Mutations of a minibinder against N-acetylglutamate synthase

The binder covered a patch of β-strands and adjoining loops on N-acetylglutamate synthase from Ruminiclostridium herbifermentans, a surface of aliphatic and aromatic side chains interspersed with polar ones. All structures and outcomes below were computed predictions, and none was measured in a laboratory.

Target sequence: MEKELQQTAFKYDGKKFAIKNNTDNGEVSVDTIFVYHQNESIIWAEYSGGDIIKGNLLGNVNTDFTLDFFYHHINIDGKIRIIGKCHSVPVITSDNKLELHEDCQWLNGDKTRGKSILYKIL

Starting binder sequence: NEFKELLNKSAVILIAAYPSDGFSSEVLSFLSKHIKSKEELIKLLEKAIERAKNMDSDDFDVDIDELIEIVEEVIEEVKKLQ

The predicted pose of the binder on its target:
Amino acid sequence: MEKELQQTAFKYDGKKFAIKNNTDNGEVSVDTIFVYHQNESIIWAEYSGGDIIKGNLLGNVNTDFTLDFFYHHINIDGKIRIIGKCHSVPVITSDNKLELHEDCQWLNGDKTRGKSILYKIL
Amino acid sequence: NEFKELLNKSAVILIAAYPSDGFSSEVLSFLSKHIKSKEELIKLLEKAIERAKNMDSDDFDVDIDELIEIVEEVIEEVKKLQ
Repeated sequence: MEKELQQTAFKYDGKKFAIKNNTDNGEVSVDTIFVYHQNESIIWAEYSGGDIIKGNLLGNVNTDFTLDFFYHHINIDGKIRIIGKCHSVPVITSDNKLELHEDCQWLNGDKTRGKSILYKIL
Repeated sequence: NEFKELLNKSAVILIAAYPSDGFSSEVLSFLSKHIKSKEELIKLLEKAIERAKNMDSDDFDVDIDELIEIVEEVIEEVKKLQ
């Protein structure tokens, strides 16, 4: 059924994403890879590559299939950015590819905001 | 919902603070499943502050004063939950 296929497309467990476009995230780049995991409504991921040595995120899949999560990472200068928050909206493109459209903000420090689009690799 | 959000926030903060202690996505999942009350979460966060106050800042990649400030902020948010 079409609903089951669409629900399967929004199950994130085992999926990998990369950056398609990033307007204000100075540390994540096209070389950064996100590996997603999910158990029921709980979602988490590890990310690395480019200027990111290691990042982690944890949050939930909402009933409308959007994601809300917190994240941190350590960059190549060795500095840990302690906590950010992100809202992520899954989008199926006209050529039937999965993207995540994200609006993120660091909650400490200078509290910079950024937007990014991730695309599913696998 | 509001408690779960603060629990997730707390877990990510603690992983950032103690990366050498072997915290991982499995540990994050465990914390999410096993901490059920405001009192449990506050006690965990208070222990994290005490540990941070006794650490040698040269051994960590994180700013200890900033970490304590952020954890204290989360404790206050948890106390305000209904």

In the 82-residue starting design, helix 1 lay across target Leu58, Phe70, Tyr71, His72 and Ile83. Helix 2 met target Trp44 and Leu58, while helix 4 and the preceding loop covered Ile80, Ile82 and Asn108. Each round mutated the current lead, initially the starting design, and was compared with it.

Round 1. The predicted affinity conferred by E66K trailed that of the current lead by a wide margin. Binder Glu66, in helix 4, had rested against target Ile82 and Asn108 and hydrogen-bonded to the latter. With lysine, the binder could not be placed reliably. Losing the hydrogen bond or reversing the charge may have been responsible, and the mutation was dropped.

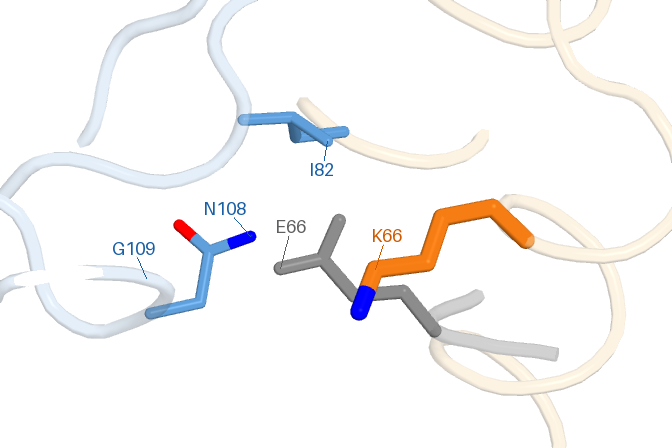
E66K beside target Ile82, Asn108 and Gly109, with the old side chain gray, the new one orange and target residues blue, as in all close-ups. These views use one predicted model apiece and draw its polar contacts as dashes; some don't hold up in repeat predictions, and the text doesn't count them.

Round 2. Checked in silico, I15F looked like a large upgrade. Binder Ile15, in helix 1, had contacted only target His72, whereas phenylalanine reached Ile74 as well. The larger, flat ring probably covered more nonpolar surface while lying against the histidine. This variant became the current lead.

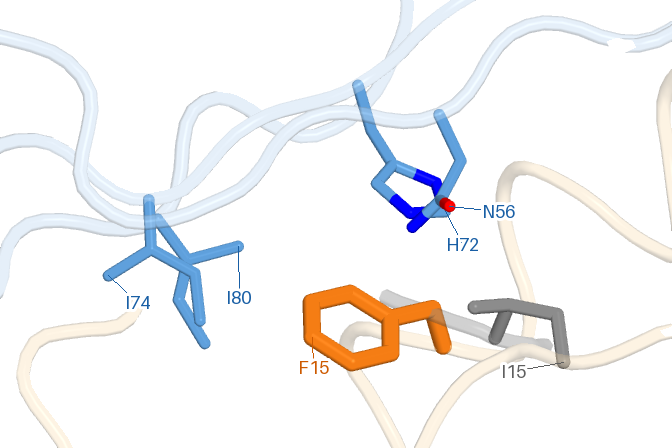
I15F with target Asn56, His72, Ile74 and Ile80.

Round 3. V12I with N54S was predicted to be unfavorable for binding. Binder Val12, in helix 1, sat among target Leu58, Phe70, Tyr71, His72 and Ile83, with a backbone hydrogen bond to His72. Isoleucine kept these contacts and added Leu57, while position 54, in helix 3, had no persistent target contact as either residue. The contacts did not explain the decline, and the pair was discarded.

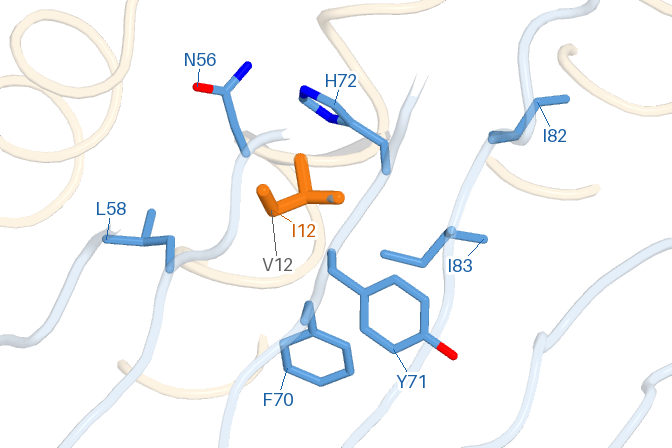
V12I among target Asn56, Leu58, Phe70, Tyr71, His72, Ile82 and Ile83.

Round 4. Much weaker binding was computed for V12I with D59L. This time binder Ile12 retained only its packing and backbone hydrogen bond with target His72, losing the rest of valine's surroundings. Loop position 59 made no lasting target contact before or after. Replacing its aspartate with a hydrophobic residue might have disturbed the loop, but the two effects could not be separated, and neither mutation was kept.

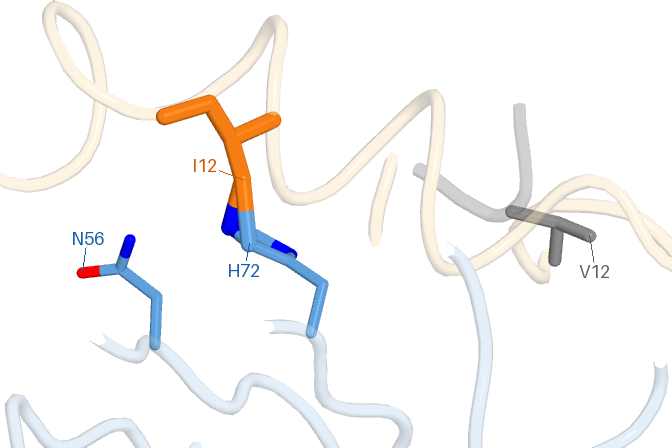
V12I near target Asn56 and His72, with the old binder superimposed on the new pose.

Round 5. In predicted binding, the variant carrying A11E and L67Q was severely impaired. Binder Ala11, in helix 1, had grazed target Leu58, and Leu67, in helix 4, had leaned on Ile82. The variant had no dependable binding mode and was set aside. Both mutations put polar groups beside aliphatic target residues, so either could have contributed.

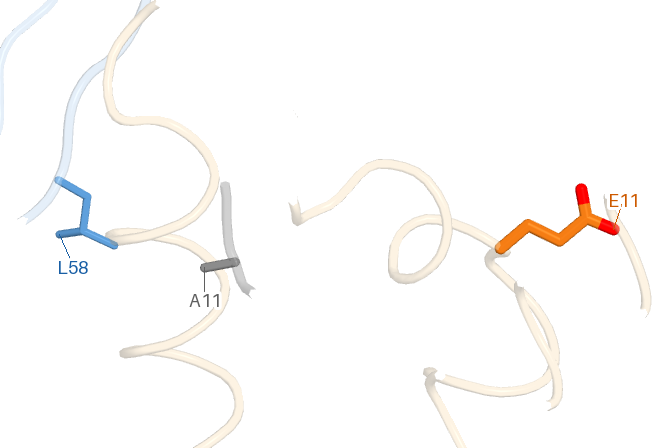
A11E beside target Leu58, with the variant superimposed on the earlier design's pose.

Round 6. In the model, V12D rendered the binder far less sticky toward the target. Binder Val12 had been nestled against target Leu58, Phe70, Tyr71, His72 and Ile83, and with aspartate no convincing complex emerged. Burying a carboxylate in this largely nonpolar site would probably cost hydration with little in return. Valine was retained.

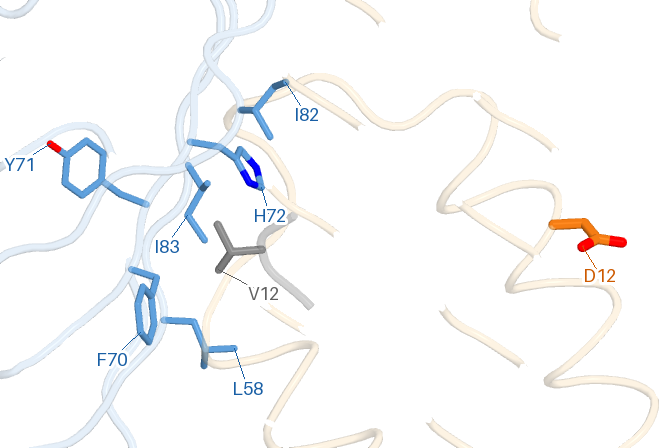
V12D superimposed on the earlier design's pose, with target Leu58, Phe70, Tyr71, His72, Ile82 and Ile83.

Round 7. The predicted affinity conferred by P19Q roughly equaled that of the current lead. Binder Pro19, in the loop after helix 1, touched target Ile80, and glutamine did the same. In this background, either side chain apparently supplied enough nonpolar surface for that contact. The lead was unchanged.

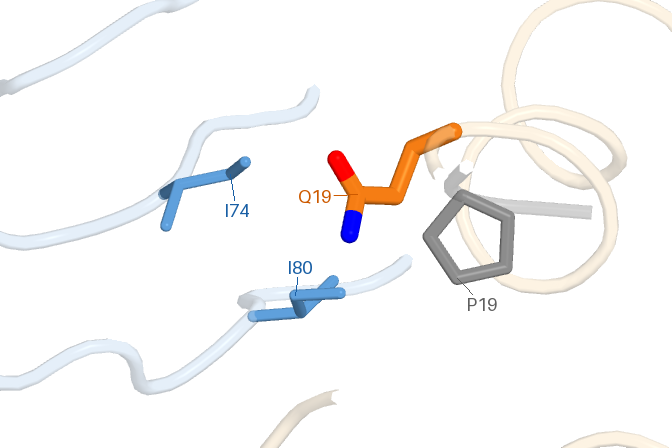
P19Q near target Ile74 and Ile80.

Round 8. On computational assessment, F15D looked like a major downgrade. Binder Asp15 still met target His72 and hydrogen-bonded to it and to Asn56, but gave up phenylalanine's contact with Ile74. Binder Pro19 also left target Ile80, and Asp61 lost its backbone hydrogen bond to that residue. The new polar bonds, and some added packing by binder Ala16, Asp61 and Glu66, apparently could not replace the ring, so Phe15 stayed.

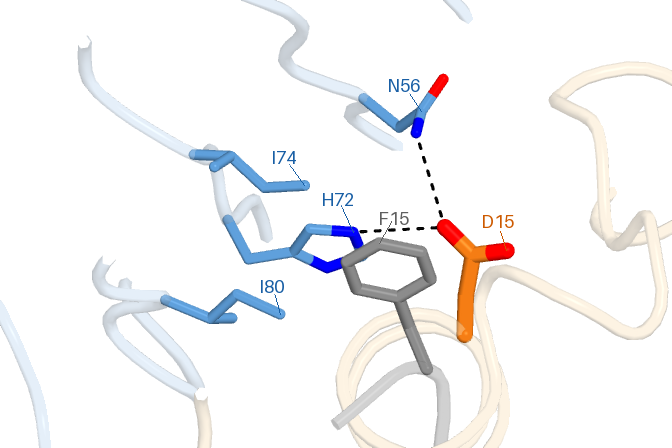
F15D with target Asn56, His72, Ile74 and Ile80.

Round 9. L28Q with D63S was predicted to be favorable for binding. Binder position 28, in helix 2, lay against target Leu58 as either leucine or glutamine, and loop position 63 only brushed Ile82 as either aspartate or serine. The unchanged contacts offered no explanation, and neither mutation could be credited alone. Both joined I15F in the new current lead.

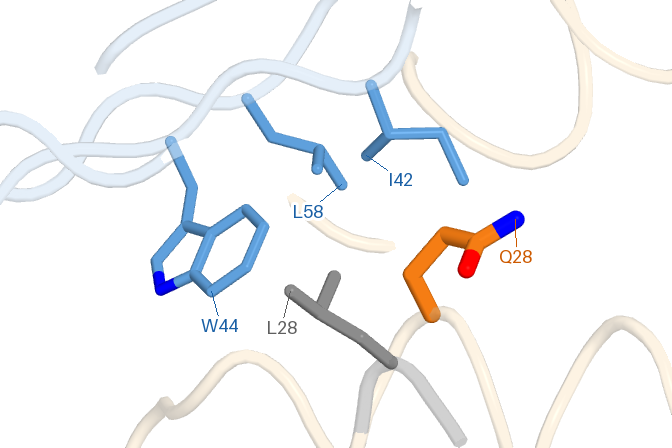
L28Q near target Ile42, Trp44 and Leu58.

Round 10. The calculation for V12I with Y18F gave far weaker binding. Binder Ile12 kept valine's contacts and added target Leu57 and Leu58, while loop residue 18 had no stable target contact with or without its hydroxyl. Although binder Ala16 gained His72, Phe15 lost that residue together with Ile74 and Ile80. Disengagement of the ring plausibly outweighed the gains, and the pair was not adopted.

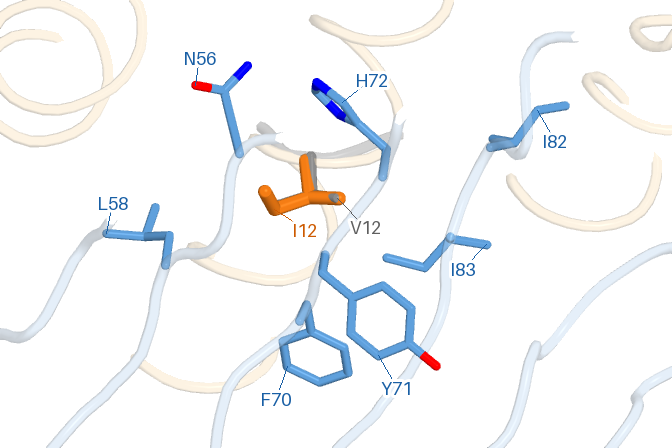
V12I with target Asn56, Leu58, Phe70, Tyr71, His72, Ile82 and Ile83.

Round 11. Modelled binding of the I13L variant was strongly impaired. Binder Ile13, in helix 1, had packed against target Ile83, whereas leucine merely skimmed Ile82 and the binder moved. Val12 lost its backbone hydrogen bond to target His72, and Phe15 traded Ile74 and Ile80 for Asn56, while binder Leu31 picked up target Leu58. Because the two side chains are isomers, branching rather than size seemed to matter. Isoleucine was kept.

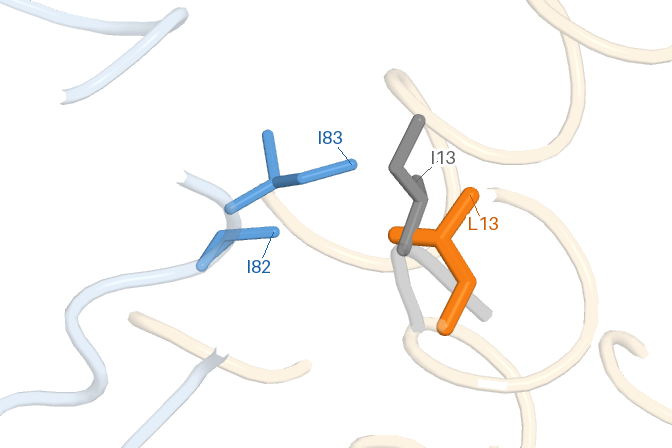
I13L beside target Ile82 and Ile83.

Round 12. P19Q with A48G left the binder much less adherent in the prediction. Binder Gln19 did not hold proline's contact with target Ile80, and position 48, in helix 3, was without a regular target contact in both designs. The pose changed, separating binder Phe15 from Ile80, Phe23 from Leu58 and Ile70 from Leu107. Both mutations could have loosened the backbone, although their shares were unresolved. The lead stood.

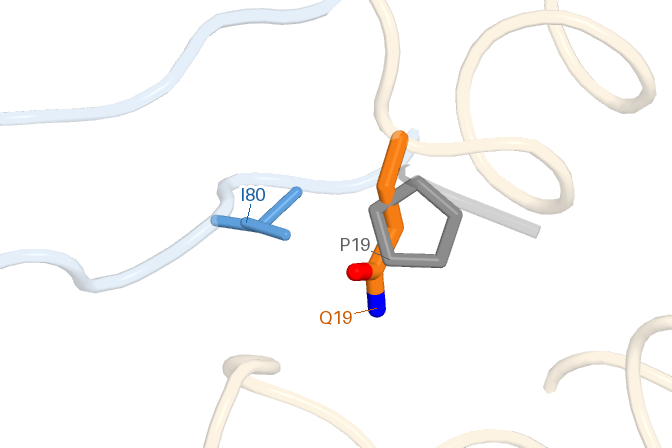
P19Q near target Ile80.

Round 13. The computed affinity with V12I alone approximately matched that of the current lead. Binder Ile12 preserved valine's packing on target Phe70, Tyr71, His72 and Ile83 and the backbone hydrogen bond to His72, and extended to Leu57 and Leu58. The site thus seemed to accommodate an extra carbon without rewarding it, and the mutation was not carried forward.

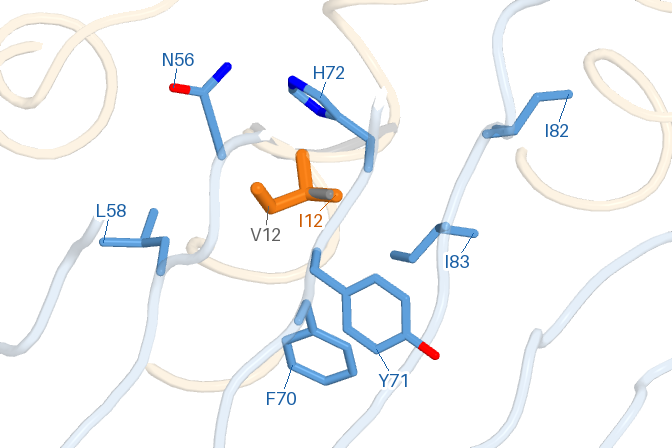
V12I and the surrounding target Asn56, Leu58, Phe70, Tyr71, His72, Ile82 and Ile83.

Round 14. Evaluated in silico, V12I with P19Q appeared to be a substantial downgrade. Binder Ile12 reached target Leu57 and Leu58 but lost Ile83 and the backbone bond to His72, and Gln19 let go of Ile80. In the altered pose, binder Phe15 left Ile74 and Ile80, and Phe23 left His72. Each mutation had been neutral alone, but P19Q only on an earlier lead, so this did not establish a conflict between them. The pair was rejected.

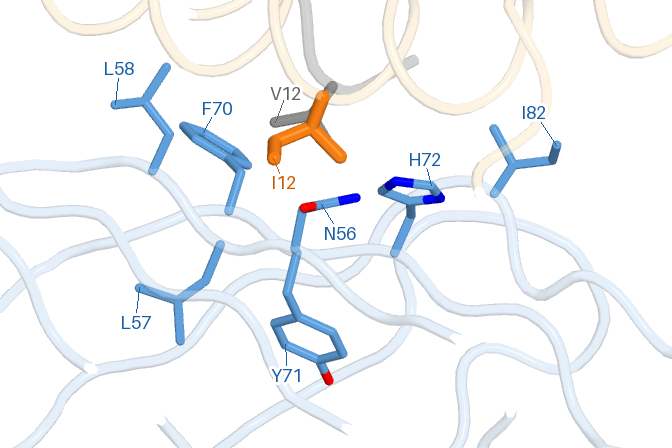
V12I with target Asn56, Leu57, Leu58, Phe70, Tyr71, His72 and Ile82.

Round 15. F15N with E66M was predicted to be highly unfavorable for binding. Binder Asn15 touched and hydrogen-bonded to target His72 but lacked the ring's reach to Ile74 and Ile80. Met66 only glanced off Ile82 and Asn108, without glutamate's hydrogen bond. Binder Lys4 and Ala16 gained contacts, but Pro19, Phe23 and Asp61 lost others. The result agreed with the earlier substitutions at both positions without isolating either, and the lead was retained.

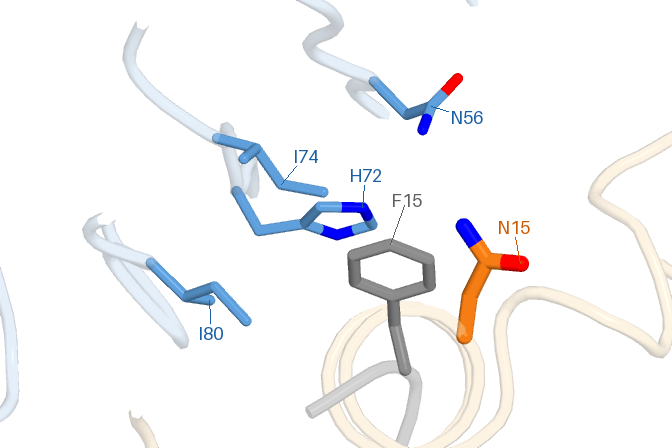
F15N with target Asn56, His72, Ile74 and Ile80.

Round 16. For P19Q alone, now on the lead containing Gln28 and Ser63, much weaker binding was computed. Binder Gln19 touched target Ile80 as proline had, and Gln28 gained Trp44. However, Phe15 lost Ile74 and Ile80, and Asp61 exchanged its backbone hydrogen bond to Ile80 for simple packing. Given the neutral result in round 7, proline's support of neighboring contacts may have depended on the background. Proline stayed.

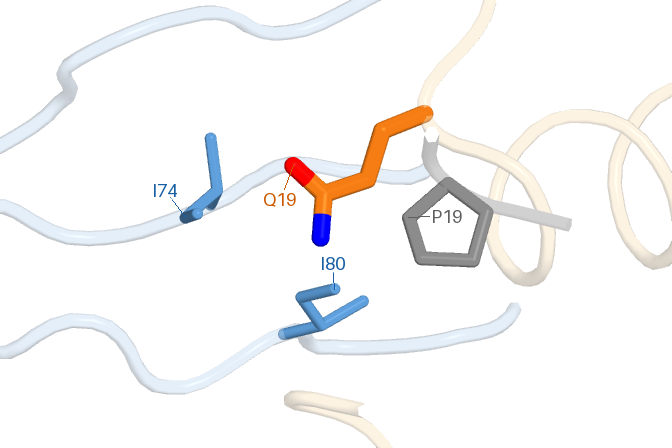
P19Q beside target Ile74 and Ile80.

Round 17. As modelled, binding by the A16P variant was greatly impaired. Binder Ala16, late in helix 1, had contacted target Ile82. Proline met Ile80 instead, in a displaced pose where binder Phe15 lost Ile74 and Ile80 and Pro19 lost Ile80. Proline cannot donate a backbone hydrogen bond and probably distorted this end of the helix. It was not kept.

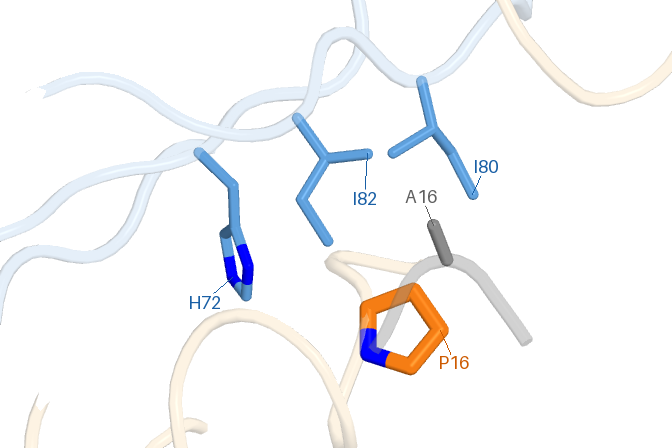
A16P with target His72, Ile80 and Ile82.

Round 18. V12I with I13L made the modelled binder far less sticky toward the target. Binder Val12 had engaged target Phe70, Tyr71, His72 and Ile83, with Ile13 also resting on Ile83, but no trustworthy placement was found for the variant. The single mutants on this lead pointed to I13L as the likelier cause. Both mutations were discarded.

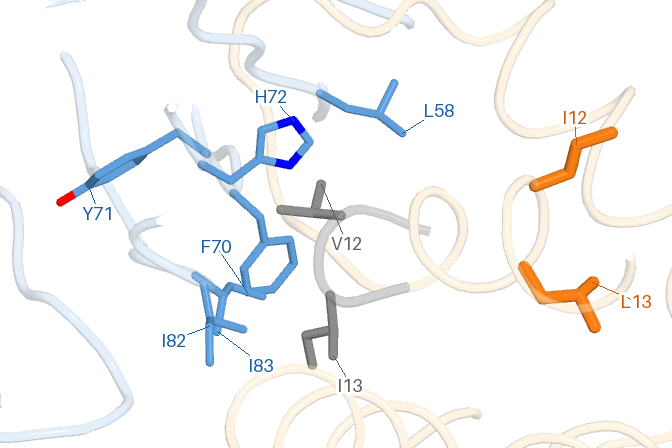
V12I and I13L superimposed on the earlier design's pose, with target Leu58, Phe70, Tyr71, His72, Ile82 and Ile83.

Round 19. The predicted affinity conferred by A11L fell far short of that of the current lead. Binder Leu11 made fuller contact with target Leu58 than alanine had, but the binder repositioned, with Val12 losing Ile83 and Phe15 losing Ile74 and Ile80. The bulkier side chain may have levered helix 1 out of place, and alanine was retained.

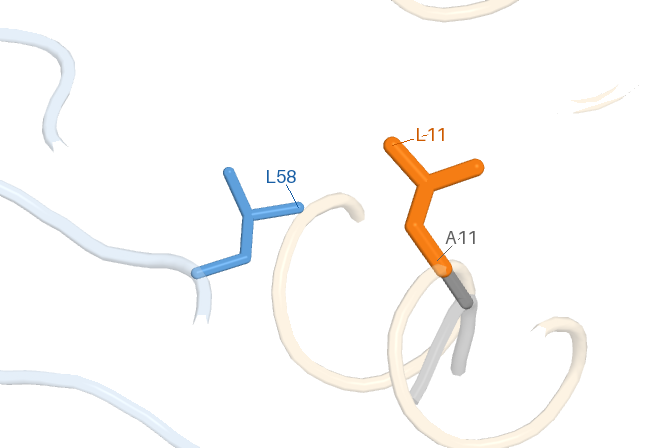
A11L beside target Leu58.

The best design overall was that of round 9, carrying I15F, L28Q and D63S. It was predicted to bind far better than the starting design, through a confidently modelled interface.

Final binder sequence: NEFKELLNKSAVILFAAYPSDGFSSEVQSFLSKHIKSKEELIKLLEKAIERAKNMDSDDFDVSIDELIEIVEEVIEEVKKLQ

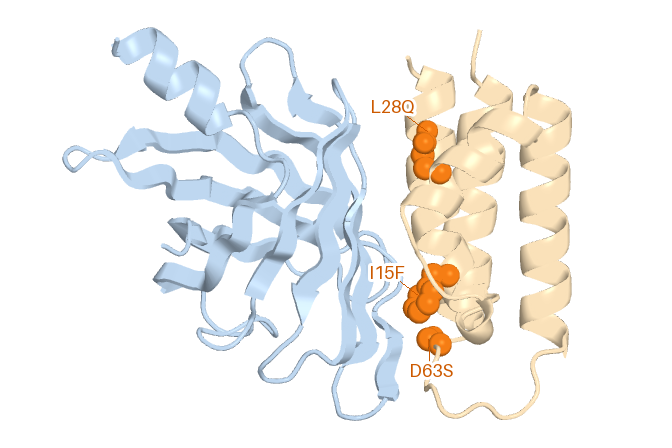
The final complex, with the target pale blue, the binder pale orange and side chains that differ from the start shown as orange spheres.

For this target, the predictions favored a closely fitted, largely nonpolar face on binder helix 1. They preferred phenylalanine at position 15, spanning target His72, Ile74 and Ile80; valine at 12, with isoleucine tolerated alone, against Phe70, Tyr71, His72 and Ile83; and isoleucine at 13 against Ile83. Alanine appeared to suit positions 11 and 16, and proline was the safer choice at 19.

Around this core, binder Phe23 and Gln28 covered target Leu58, Phe60 and Val62 met Ile80, Leu67 met Ile82, and Ile70 met Ile83 and Leu107. Polar links ran from binder Glu5 to target Lys85, from Glu66 to Asn108, from Val12 to His72 through a backbone hydrogen bond, and from the Asp61 backbone to Gly78 and Ile80. Most of these supporting residues were not varied alone, and Gln28 and Ser63 were favored only as a pair.

The predictions argued against aspartate at binder position 12 or 15, lysine at 66, leucine at 11 or 13 and proline at 16. Above all, they favored keeping the Phe15 ring seated on target Ile74 and Ile80, since added packing or hydrogen bonds did not compensate in any variant that lost this contact.